# Fitting a nanobody to an unannotated Actinomycetes protein

The nanobody covered a mixed surface on its target, an unannotated protein from an Actinomycetes bacterium. The site took in a helix end and a largely hydrophobic loop, a set of strands with accessible backbone groups, and a loop bearing histidines. All structures and binding outcomes described here were computed, not measured.

Target sequence: MEPLRWALMEASSLNIHQVSFTSSLANTAIDAAERELHVRYGPFAELPGLEASTFEPPTGVFLVATNSLGVVGGVGVRGITPHIGEVKRLWVHDEARRQGVASSLMSAVEEASCDLGFSMLVLETGPLQPEAVSLYHSLGFDQVDELPVSVSTHHEAIRFTKQIRA

Starting nanobody: QVQLQESGGGLVQAGGSLRLSCAASGNIFNIVGMGWYRQAPGKERELVAGIKSSGTTVYADSVKGRFTISRDNAKNTVYLQMNSLKPEDTAVYYCAVLIDFGDVDLDLSLYWGQGTQVTVSS

Residues are numbered sequentially along each chain, not by an antibody scheme.

In the starting model, binder CDR3 made most of the contacts. Its V104 formed backbone hydrogen bonds with target R89 and L90, its D107 made a salt bridge with target R40, and its leucines lay against nonpolar side chains. Binder framework residues Y37 and L47 met target F44. Each variant was built on the best design so far, the incumbent, and compared with it.

## 1. G35V

G35V, in CDR1, was predicted to be strongly deleterious. The glycine had only grazed target F44, and with valine the complex could not be modelled reliably. A branched side chain may have taken up room needed by the phenyl ring.

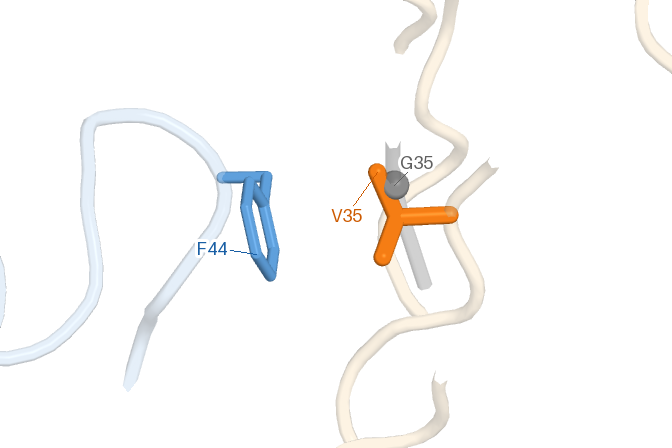
G35V beside target F44, with the old residue in gray, the new one in orange and the target in blue. These views use one predicted model apiece and draw its polar contacts as dashes; a bond that most other predictions lack is treated as absent in the text.

## 2. I51S

The CDR2 substitution I51S was predicted to be neutral and was not kept. Both side chains had only marginal contact with target F44. Binder V58 lost its contact with target P43, and binder G102 its hydrogen bond to target K88, at no evident net cost.

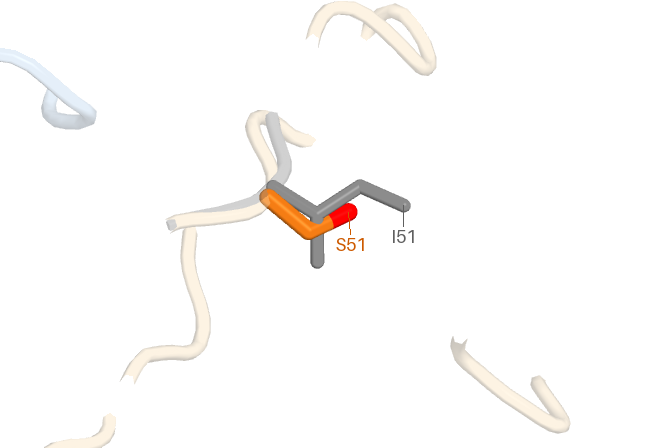
I51S, with no target residue near enough to be drawn.

## 3. G33D

A large predicted loss followed G33D in CDR1. This glycine also sat at the fringe of target F44, and the variant had no dependable binding geometry. Aspartate may have been too bulky there, or its charge poorly suited to an aromatic neighbour.

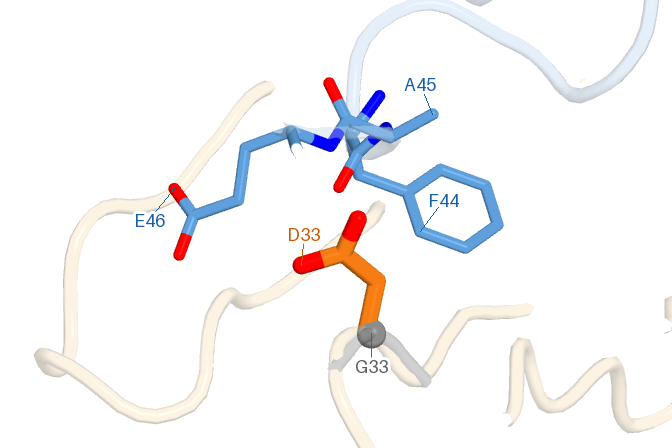
G33D superimposed on the incumbent's pose, with target F44, A45 and E46.

## 4. M34L

M34L, also in CDR1, was predicted to be highly deleterious. Methionine had hardly reached target F44, yet leucine left the nanobody's placement uncertain. The contacts did not explain this. The position usually faces a nanobody's core, so a change of shape might have shifted the flanking glycines.

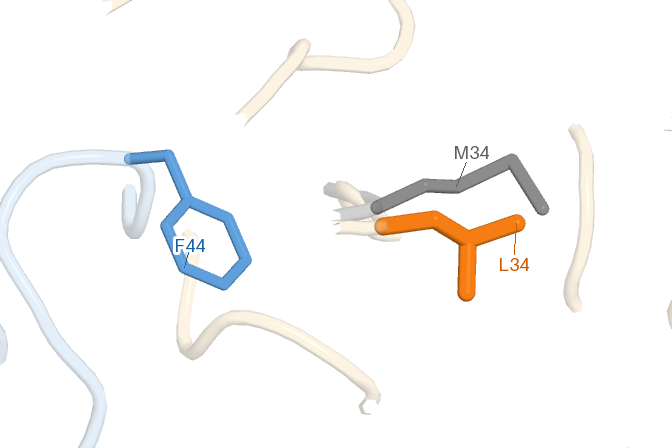
M34L overlaid on the incumbent's pose, with target F44.

## 5. N30D

N30D in CDR1 brought no appreciable predicted change. Asparagine had only brushed target H154, whereas aspartate rested against it and formed a hydrogen bond. The cost of stripping water from a carboxylate may have cancelled that benefit. The starting design remained the incumbent.

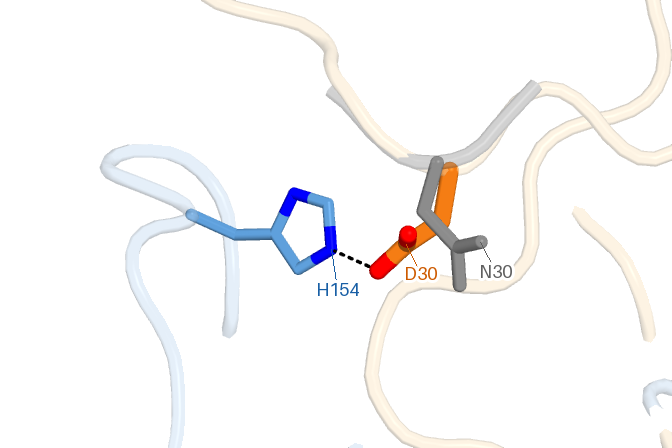
N30D next to target H154.

## 6. D103L

D103L, in CDR3, was predicted to be beneficial and was carried forward. Aspartate had made only glancing contact with target K88, R89 and E124, while leucine settled against target E124, T125 and H154. It probably filled the space better, and it removed a negative charge near the target's glutamate.

Elsewhere, binder F29 moved from target H154 to T153, and binder D107 gained a hydrogen bond to target Q129. Binder Q1 lost its bond to target E156, and binder F101 its contact with target G126.

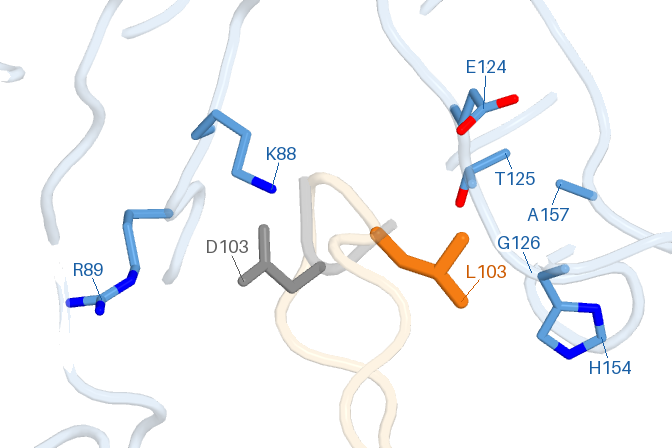
D103L among target K88, R89, E124, T125, G126, H154 and A157.

## 7. L110R

Late in CDR3, L110R produced a large predicted loss. Leucine had no persistent target contact in this incumbent, so no lost interaction explained why the variant lacked a reliable pose. Arginine may have disturbed the way CDR3 folded against the nanobody.

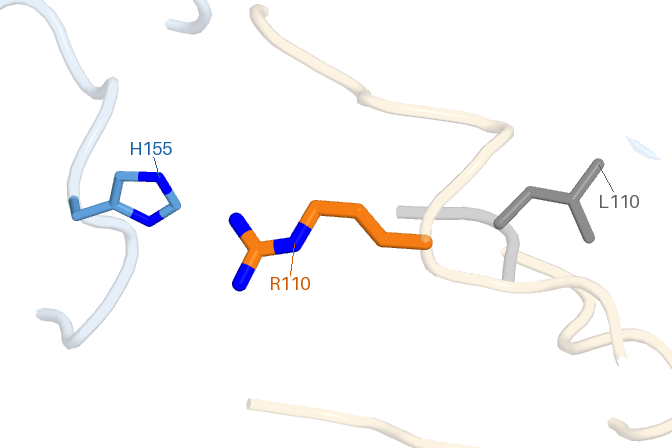
L110R placed on the incumbent's pose, with target H155.

## 8. G33P

G33P in CDR1 was predicted to be strongly deleterious. Glycine had lain just within reach of target F44, and proline gave no convincing complex. Since aspartate had fared similarly, charge alone was an unlikely cause. The position more probably needed glycine's small size or backbone freedom.

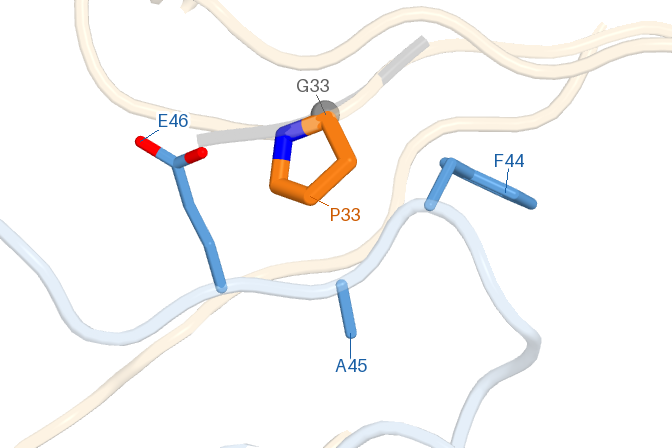
G33P superimposed on the incumbent's pose, with target F44, A45 and E46.

## 9. D105E

D105E in CDR3 gave a large predicted gain and joined D103L in the incumbent. Aspartate had hydrogen-bonded to target Y136 in the starting design and to target T125 after D103L. Glutamate bonded to both, suggesting that its extra methylene let the carboxylate bridge them.

Binder L106 also gained a backbone hydrogen bond with target L90, and binder D107 came to rest on target Y41 while giving up its bond to target Q129. Binder V104 lost contact with target K88. Part of the benefit may therefore have come from a reseating of the loop.

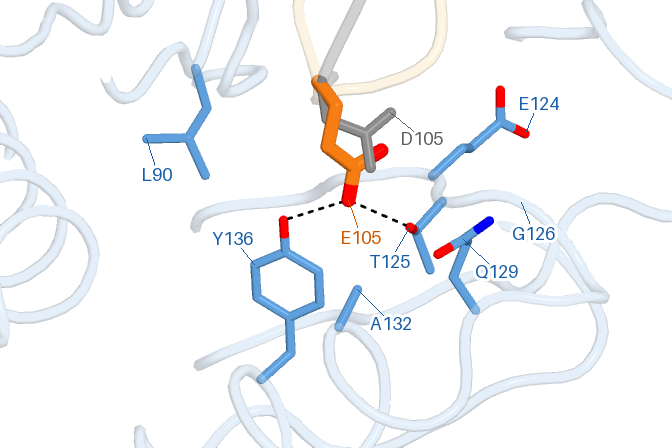
D105E with target L90, E124, T125, G126, Q129, A132 and Y136.

## 10. L110R

On the incumbent carrying E105, L110R was again predicted to be highly deleterious. This time the leucine had lain against target Y41, and arginine once more left the complex poorly defined. A loss both with and without that contact pointed to a role in supporting the loop, or to poor tolerance of a long, charged side chain.

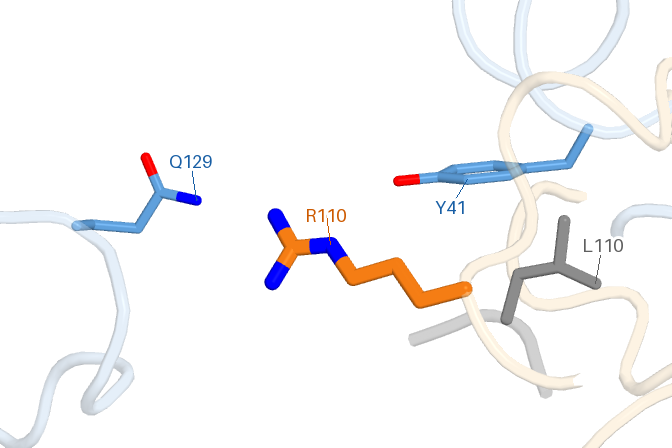
L110R overlaid on the incumbent's pose, with target Y41 and Q129.

## 11. D100F

A predicted gain came from D100F in CDR3, and this variant became the incumbent. Aspartate had contacted target P48, whereas phenylalanine spread across target L47, P48 and L50. An aromatic ring plausibly suited this nonpolar patch better than a carboxylate did.

Binder V32 also picked up target P48, binder L103 rested on target H154 afresh, and binder L108 shifted from target P48 to A45.

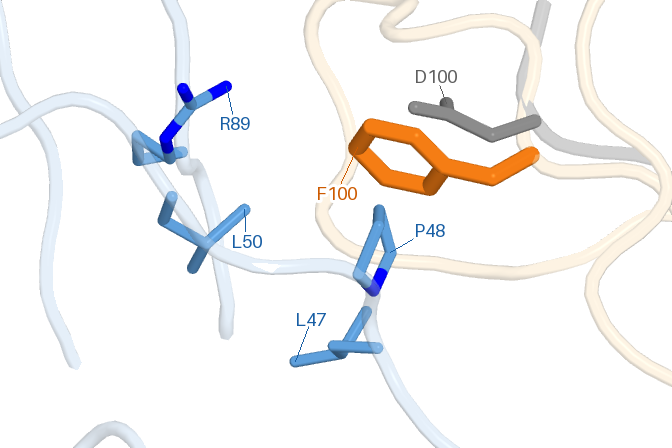
D100F with target L47, P48, L50 and R89.

## 12. L98G

L98G, at the base of CDR3, was predicted to be strongly deleterious. Leucine had nestled against target Y41, F44 and A45, and glycine kept no lasting contact. Removing the side chain probably left a hole in this hydrophobic cluster and may have loosened the loop.

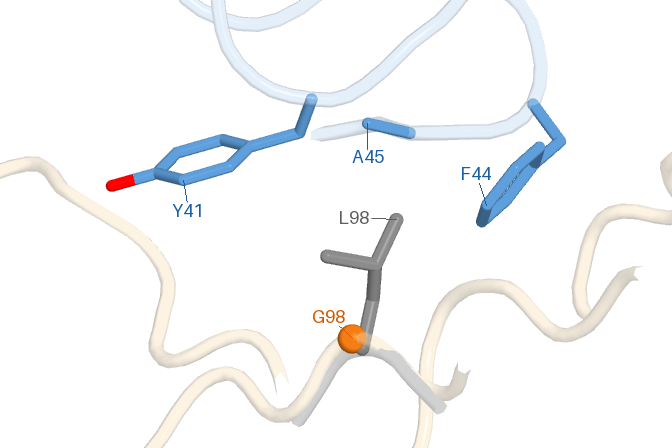
L98G facing target Y41, F44 and A45.

## 13. G102L

The CDR3 substitution G102L led to a large predicted loss. Glycine's backbone had hydrogen-bonded to target K88, and the leucine variant could not be placed with confidence. The loop may have had no room for a side chain there, or needed backbone angles that favor glycine.

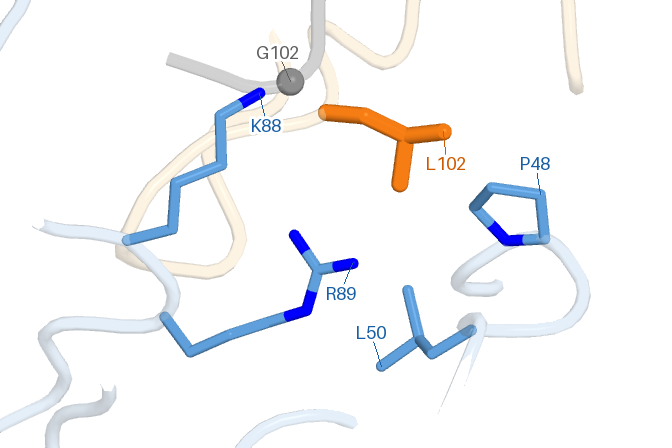
G102L placed on the incumbent's pose, with target P48, L50, K88 and R89.

## 14. K52R

K52R in CDR2 was predicted to be highly deleterious. Arginine preserved lysine's contacts with target F44 and E46 and added a hydrogen bond to the backbone of target P43. However, binder F29 lost target T153 and binder F100 lost target L50. The broader guanidinium group may have nudged the nanobody out of position, outweighing the local bond.

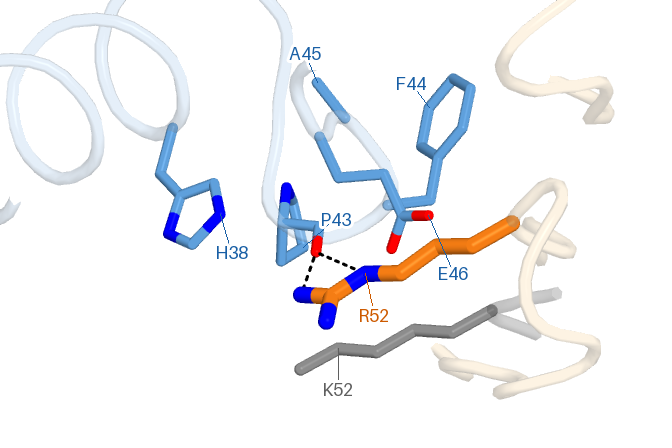
K52R with target H38, P43, F44, A45 and E46.

## 15. F101Q

With F101Q in CDR3, the predicted loss was large. Phenylalanine had leaned on target H154 while its backbone bonded to target T153, and glutamine yielded no trustworthy pose. Glutamine has the same backbone groups, so the ring was probably what held this segment against the histidine loop.

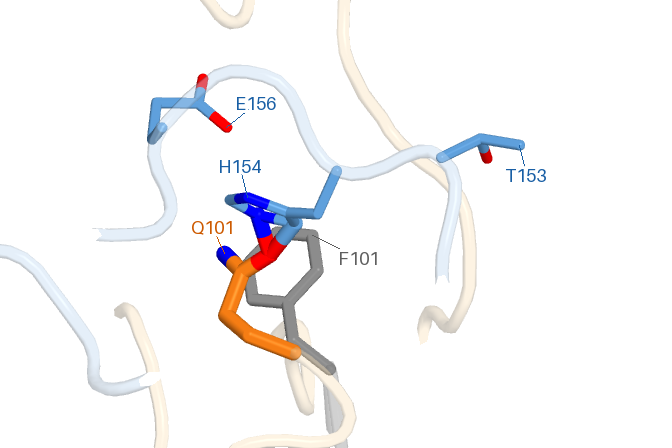
F101Q near target T153, H154 and E156.

## 16. S53M

S53M in CDR2 was predicted to be neutral, and the incumbent stood. Serine by now only skimmed target E46, as did methionine, so the longer side chain apparently found nothing useful to cover. Binder V58 again lost target P43 without a clear penalty.

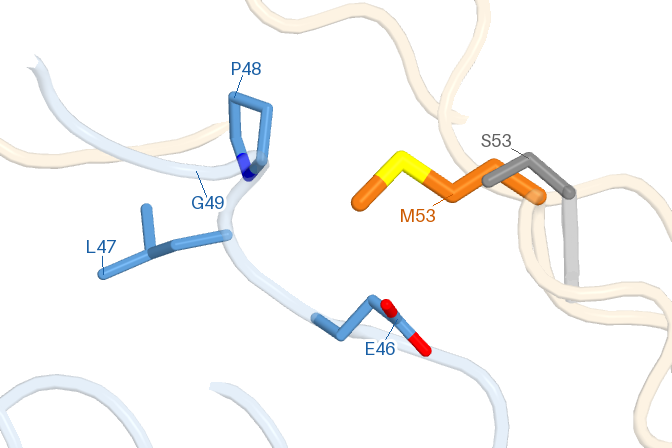
S53M beside target E46, L47, P48 and G49.

## 17. E105Y

E105Y in CDR3 was predicted to be strongly deleterious. Glutamate had bridged target T125 and Y136, and with tyrosine no reliable complex emerged. A bulky phenol probably could neither fit the same space nor reproduce the carboxylate's hydrogen bonds.

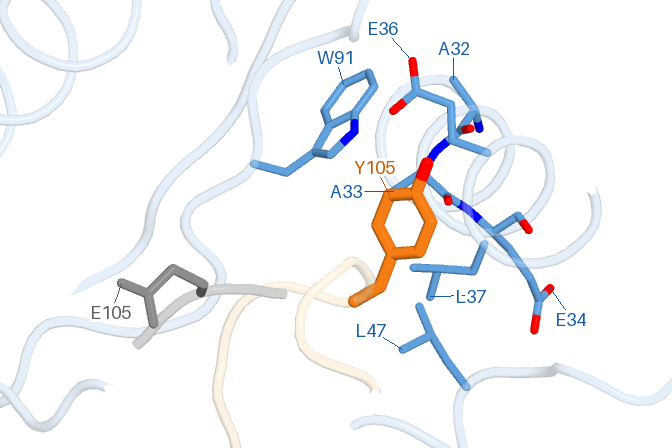
E105Y superimposed on the incumbent's pose, with target A32, A33, E34, E36, L37, L47 and W91.

## What the predictions favor

The best design carried D100F, D103L and D105E, all in CDR3, and showed a large predicted gain over the start, with a confidently modelled interface.

Final nanobody: QVQLQESGGGLVQAGGSLRLSCAASGNIFNIVGMGWYRQAPGKERELVAGIKSSGTTVYADSVKGRFTISRDNAKNTVYLQMNSLKPEDTAVYYCAVLIFFGLVELDLSLYWGQGTQVTVSS

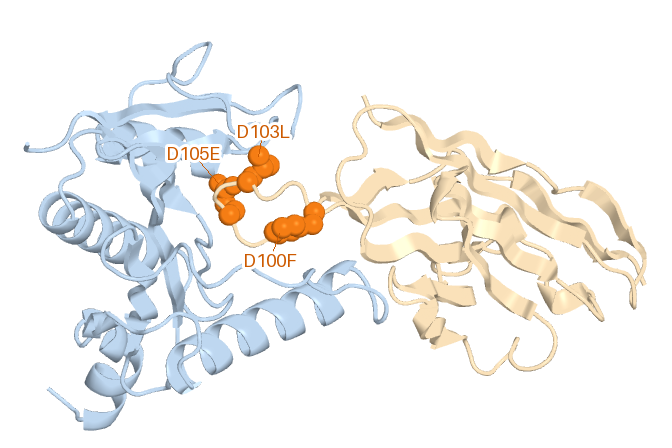
The final complex, with the target in pale blue, the binder in pale orange and the side chains changed by D100F, D103L and D105E as orange spheres.

The predictions favored a largely hydrophobic CDR3 with a few well-placed polar groups. Binder position 100 was best served by an aromatic ring over target L47, P48 and L50, position 103 by leucine against target E124 and T125, and position 105 by glutamate reaching target T125 and Y136. Binder L98 and F101 appeared important for covering target Y41 and F44, and target H154, respectively. Binder V104, L106, D107 and L108 supplied backbone pairing, packing and the salt bridge to target R40, although none was varied.

The models also favored keeping binder glycines 33, 35 and 102, along with M34, K52 and L110. Substitutions at binder positions 30, 51 and 53 made little difference. The changes to avoid, by these predictions, were added bulk at those glycines, removal of the hydrophobic side chains at 98 or 101, leucine at 34, arginine at 52 or 110, and tyrosine at 105.